The starting design is a 79-residue minibinder with four helices, and the models cannot say reliably how it sits on its target, a four helix bundle protein from Bacteroidota. Every structure and binding effect described here is computed rather than measured.

Target sequence: MTFEFSLKIIALSEELRAIHKYEMASQIFRSGTSIGANIMEAQNAESKADFIYKFKRSAKESDEFHYWLKLCEASDLHPNPSKEVHSELRSISLIISKIISSSKKG

Starting binder: MNVSPETKAELAAAVASGDDEKIKKIVARAFEENGFFDDDEDFEDDDEVANMTLEQLLDKMEKSGKDFVYYALASYLLL

Each candidate is built from, and compared with, the best design so far, called the parent sequence.

## Candidate 1: F68H, V69L

The binder bearing F68H and V69L, both in helix 4, is predicted to stick to the target worse than the parent sequence. Neither design can be placed with confidence, so contacts offer no explanation.

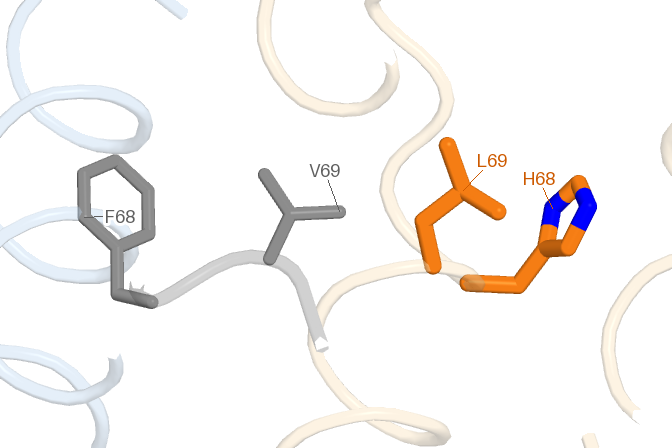
F68H and V69L, with the old binder overlaid on the new pose, old side chains gray and new ones orange; target residues, otherwise blue, are too distant to appear. Throughout, dashed lines are the polar contacts of just the one model drawn; only those that persist from model to model count as bonds in the text.

## Candidate 2: F36N, K60F

Once F36N is made in a loop and K60F in helix 3, the binder is expected to grip more loosely. One site loses an aromatic ring and the other trades a charge for one, but their partners, if any, remain unknown.

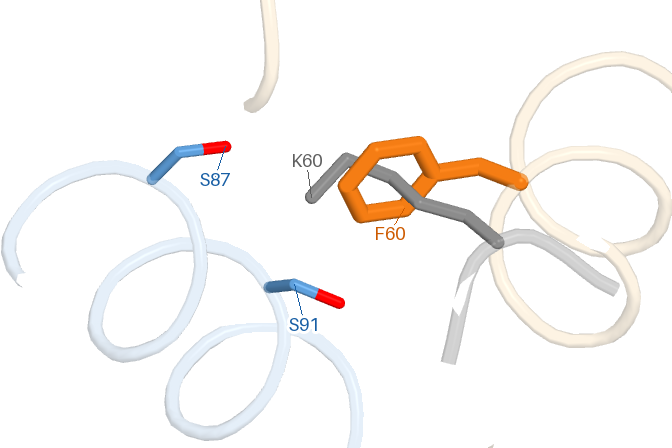
K60F near target S87 and S91, with the old binder overlaid on the new pose.

## Candidate 3: F36Y, D38E, M61L, D67S

With F36Y, D38E, M61L and D67S, predicted engagement of the target intensifies, and this becomes the parent sequence. A defined pose emerges. Binder loop residue Y36 rests against target S102 and hydrogen-bonds to it through the backbone, while E38 finds no steady partner. L61 in helix 3 meets target S91, and S67 in helix 4 meets target M1. Removing the charge at position 67 may ease that approach, but no substitution can be credited alone.

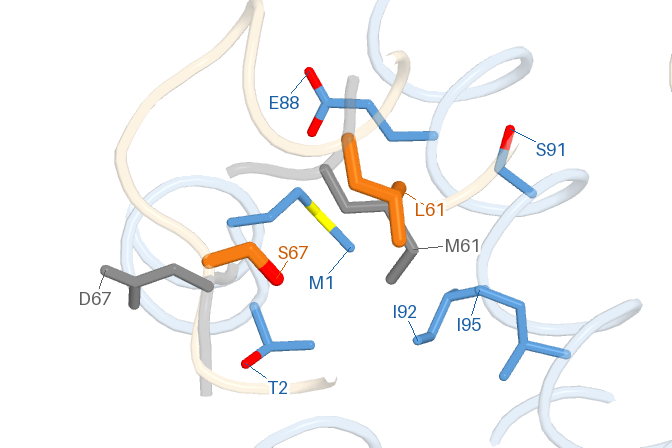
M61L and D67S with target M1, T2, E88, S91, I92 and I95.

## Candidate 4: L57N, L79K

The binder carrying L57N and L79K is predicted to stick far worse. In the parent sequence, L57 in helix 3 nestles against target S91, L94 and I95, and the terminal L79 lies against target S47 and K48. The candidate has no reliable pose, plausibly because polar side chains are costlier to bury than leucine.

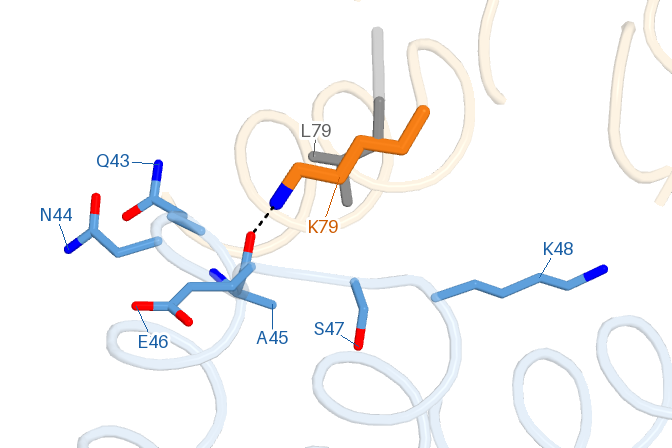
L79K beside target residues Q43 through K48.

## Candidate 5: D45E

Once D45E is made, the binder is expected to grip about as tightly as the parent sequence, which is retained. This loop side chain grows by one methylene and keeps its charge, but neither version holds a lasting contact with the target.

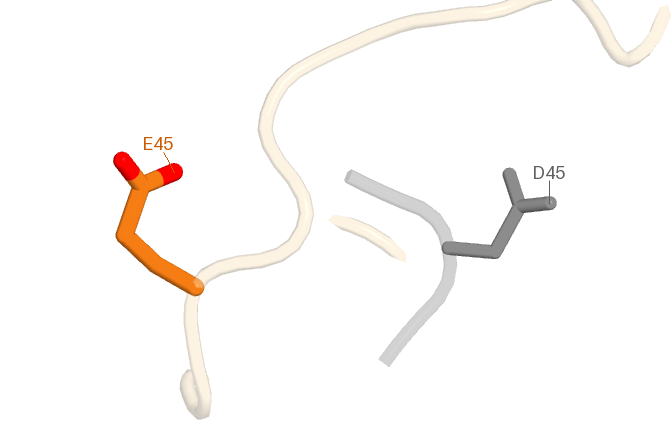
D45E, with the old binder overlaid on the new pose and no target residue near enough to draw.

## Candidate 6: F43L, L57I, F68L, L79I

With F43L, L57I, F68L and L79I, modelled engagement wanes sharply. Beforehand, binder F68 fits among target T2, F3, I39 and M40, and loop residue F43 touches target L94. Both rings are removed, two contacting leucines change their branching, and the pose becomes uncertain. All four sites stay hydrophobic, which suggests that shape matters too.

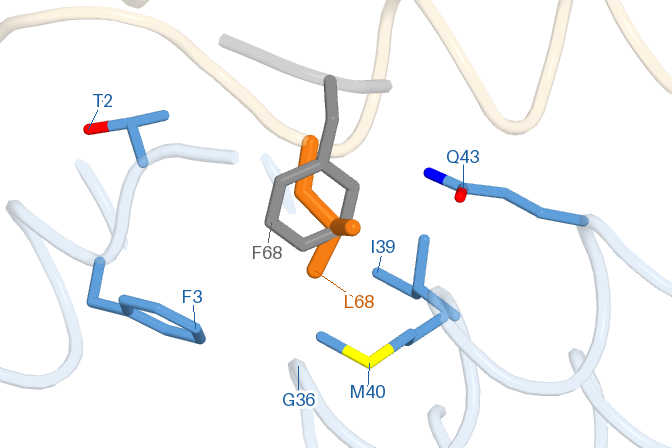
F68L among target T2, F3, G36, I39, M40 and Q43.

## Candidate 7: E38A, K60A, S67N, A72I

The binder bearing E38A, K60A, S67N and A72I is predicted to adhere much less well, and loses its defined placement. Alanine cannot reproduce the side-chain hydrogen bonds from binder K60 to target S87 and S91. Larger residues might also crowd the spots where binder S67 meets target M1 and A72, in helix 4, meets target F51. These effects cannot be separated.

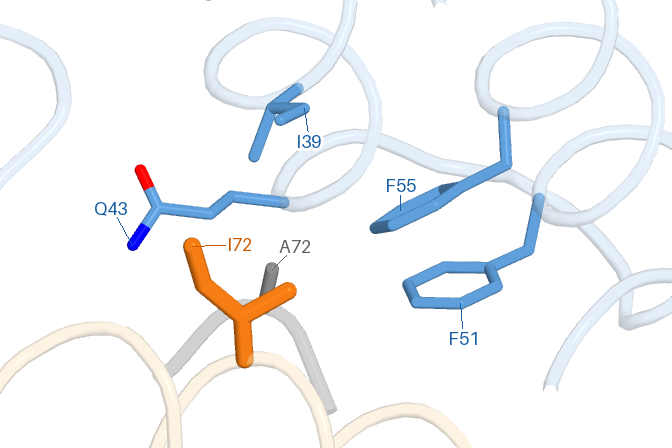
A72I with target I39, Q43, F51 and F55.

## Candidate 8: F31Y, L57F

Once F31Y and L57F are made, the expected grip is far looser, with no dependable pose. Binder F31, in helix 2, normally leans on target I99, a nonpolar partner that may not suit an added hydroxyl. Alternatively, a ring at binder position 57 may be too bulky beside target L94 and I95.

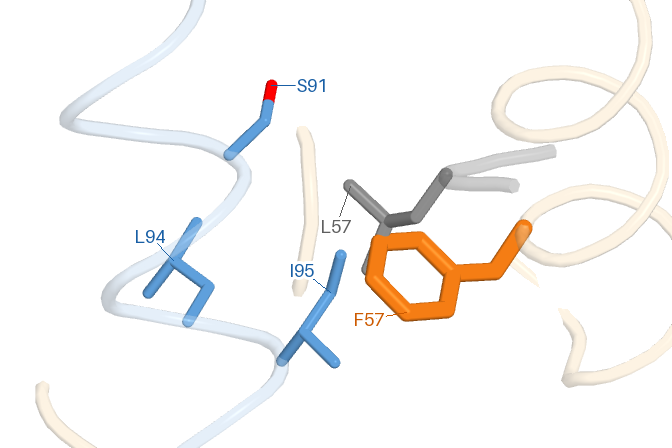
L57F against target S91, L94 and I95.

## Candidate 9: K66N, Y70L

With K66N and Y70L, predicted engagement intensifies greatly, and both are carried forward. In the loop before helix 4, binder K66 only grazes target M1 and E4. N66 instead hydrogen-bonds to the target backbone at E4 and F5, bonds to target E88 and T2, and rests on F5. Neighbouring binder G65 gains backbone hydrogen bonds to target T2, F3 and E4, although binder K60 loses its bond to target S91.

Asparagine's short amide both donates and accepts hydrogen bonds, which suits exposed backbone. Position 70, in helix 4, has no steady target contact either way, so K66N is the likelier cause, though it is not tested alone.

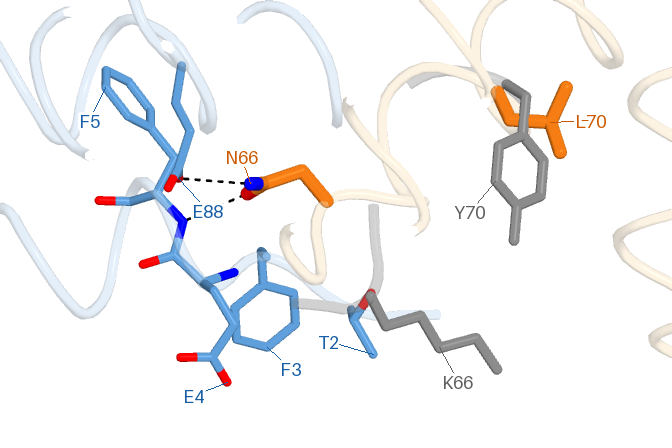
K66N and Y70L with target T2 through F5 and E88, the old binder overlaid on the new pose.

## Candidate 10: L57F, Y76Q

The binder carrying L57F and Y76Q is predicted to stick far worse than the new parent sequence, and its position becomes unclear. Binder Y76, in helix 4, lies across target K48, F51 and I52, a surface glutamine probably covers poorly. L57F has now appeared in two large setbacks, though always in company.

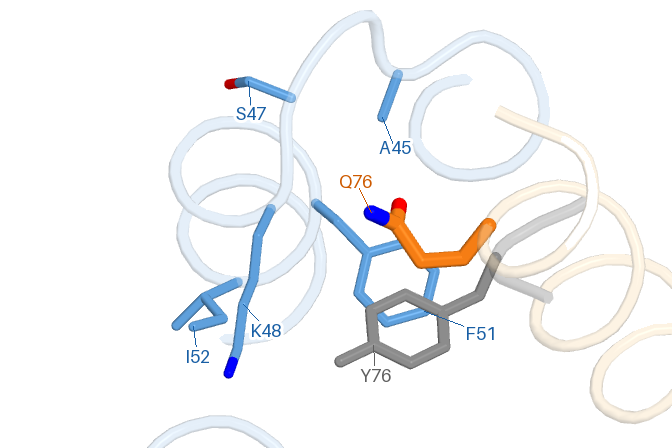
Y76Q with target A45, S47, K48, F51 and I52.

## Candidate 11: A50S, L61A, N66L, S67H

Once A50S, L61A, N66L and S67H are made, the binder is expected to grip far more loosely. Its L66 touches target F5 and I92 but lacks asparagine's hydrogen bonds, and H67 gives up those that S67 makes with target T2. Binder L61 sits on target S91 and I92, whereas A61 merely brushes I95. Loop position 50 stays marginal. Lost hydrogen bonds and thinner packing probably both contribute.

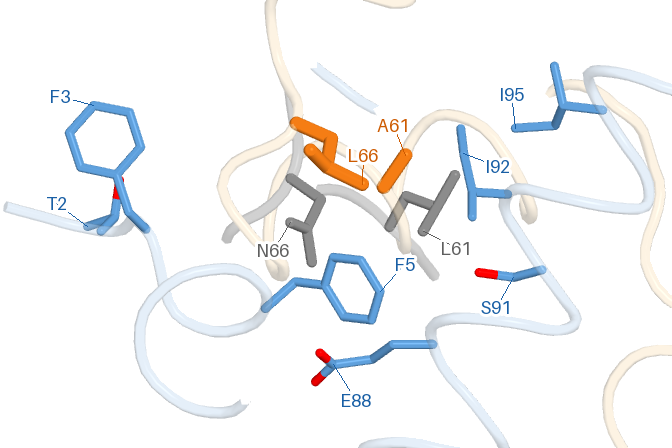
N66L and L61A with target T2, F3, F5, E88, S91, I92 and I95.

## Candidate 12: D45Y, D47Y

With D45Y and D47Y, computed engagement wanes steeply, leaving no trustworthy pose. In the parent sequence, loop residue D47 forms a salt bridge with target R90, while D45 has no stable partner. Losing that charge pair is a plausible cause, although two bulky rings could also disturb the loop.

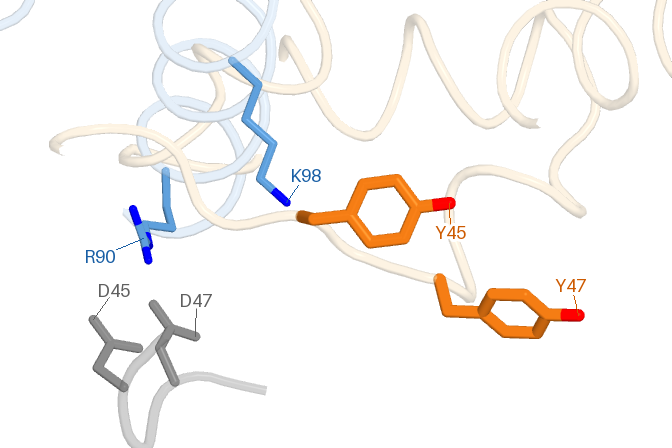
D47Y and D45Y near target R90 and K98, with the variant overlaid on the earlier pose.

## Candidate 13: Y36F, N66L

The binder bearing Y36F and N66L is predicted to stick much worse. Its residue 36 shifts from target S102 to K98 and I99. L66 still touches target F5, but the hydrogen bonds of N66 vanish, along with backbone pairings from binder G65 and S67 to target T2, F3 and E4. New bonds from binder S64 apparently do not compensate. Together with candidate 11, this points toward N66 without isolating it.

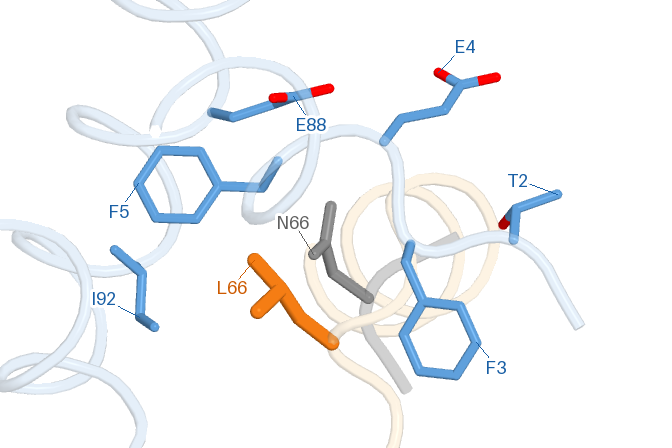
N66L with target T2 through F5, E88 and I92.

## Candidate 14: D45E

Once D45E is made in the current parent sequence, the binder is expected to grip more tightly, and the substitution is kept. Where D45 has no steady contact, E45 forms a salt bridge with target R90. The backbones of binder F37 and E38 replace that of Y36 in bonding to target S102, and binder A50 bonds to target K98, while helix 4 loses some packing on target I52 and F55.

The same substitution makes no clear difference in candidate 5. Perhaps glutamate's extra reach helps only after K66N and Y70L adjust how the binder sits.

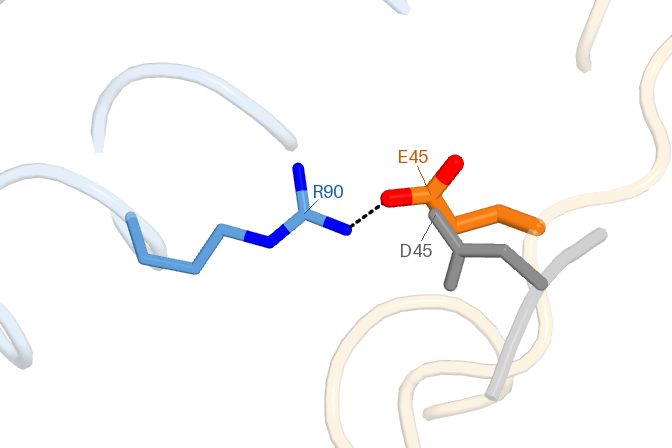
D45E beside target R90.

## Candidate 15: F31V, V69A

With F31V and V69A, predicted engagement falls sharply, and the binder can no longer be placed reliably. Its F31 and V69 normally cover target I99 and I95, respectively. Smaller side chains probably leave gaps over these isoleucines, or loosen the binder's own core.

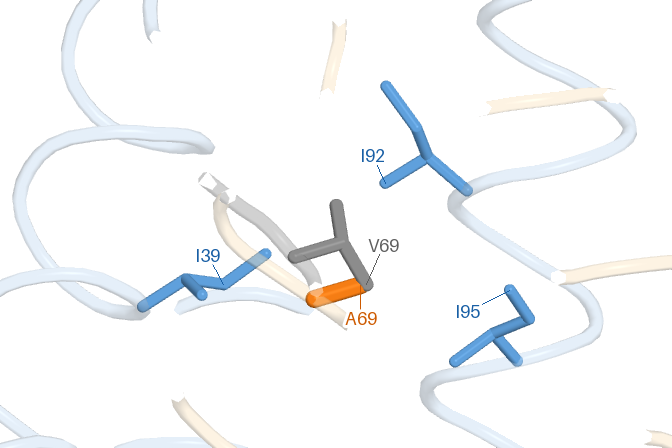
V69A with target I39, I92 and I95.

## Candidate 16: Y76F

The binder bearing Y76F is predicted to stick about as well as the parent sequence, which stays unchanged. F76 keeps tyrosine's contacts with target K48 and F51 and adds I52, suggesting that the ring does the work and the hydroxyl is dispensable.

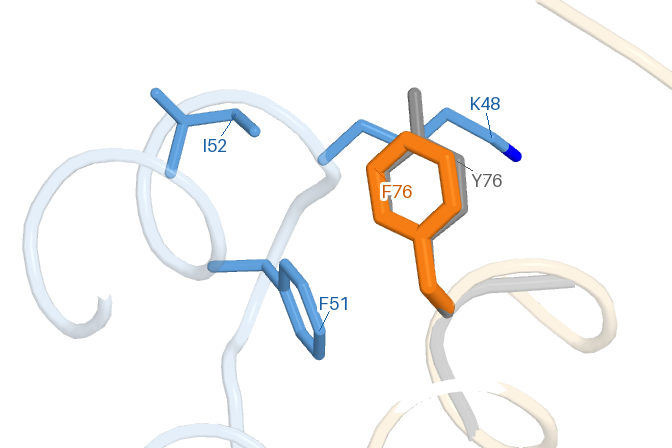
Y76F against target K48, F51 and I52.

## The final design and what the target wants

The best design is candidate 14, predicted to bind far better than the start and in a well-defined pose. It carries F36Y, D38E, D45E, M61L, K66N, D67S and Y70L.

Final binder: MNVSPETKAELAAAVASGDDEKIKKIVARAFEENGYFEDDEDFEEDDEVANMTLEQLLDKLEKSGNSFVLYALASYLLL

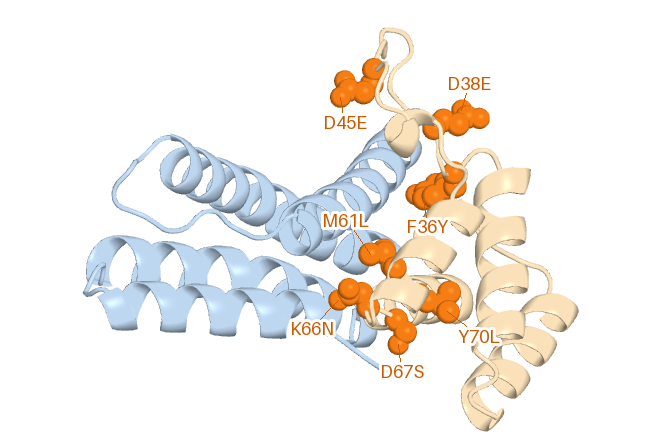
The final complex, with the target pale blue, the binder pale orange and side chains that differ from the start as orange spheres.

The predictions favor closely fitted hydrophobic side chains along the target helix from S91 to I99: leucine at binder positions 57 and 61, valine at 69 and phenylalanine at 31. They also favor rings at 68, against target F3, I39 and M40, and at 76, against target K48 and F51, where tyrosine and phenylalanine serve alike.

Around this core, they favor short polar residues, binder N66 and S67, that join G65 in hydrogen-bonding to the target's N-terminal segment. Acidic residues at binder positions 45 and 47 pair with target R90, with the longer glutamate preferred at 45.

Most of these preferences are inferred from grouped substitutions. Within that limit, the predictions argue against shrinking, enlarging or adding polarity to the core packing residues, placing leucine at 66, or exchanging the acids facing target R90 for aromatics.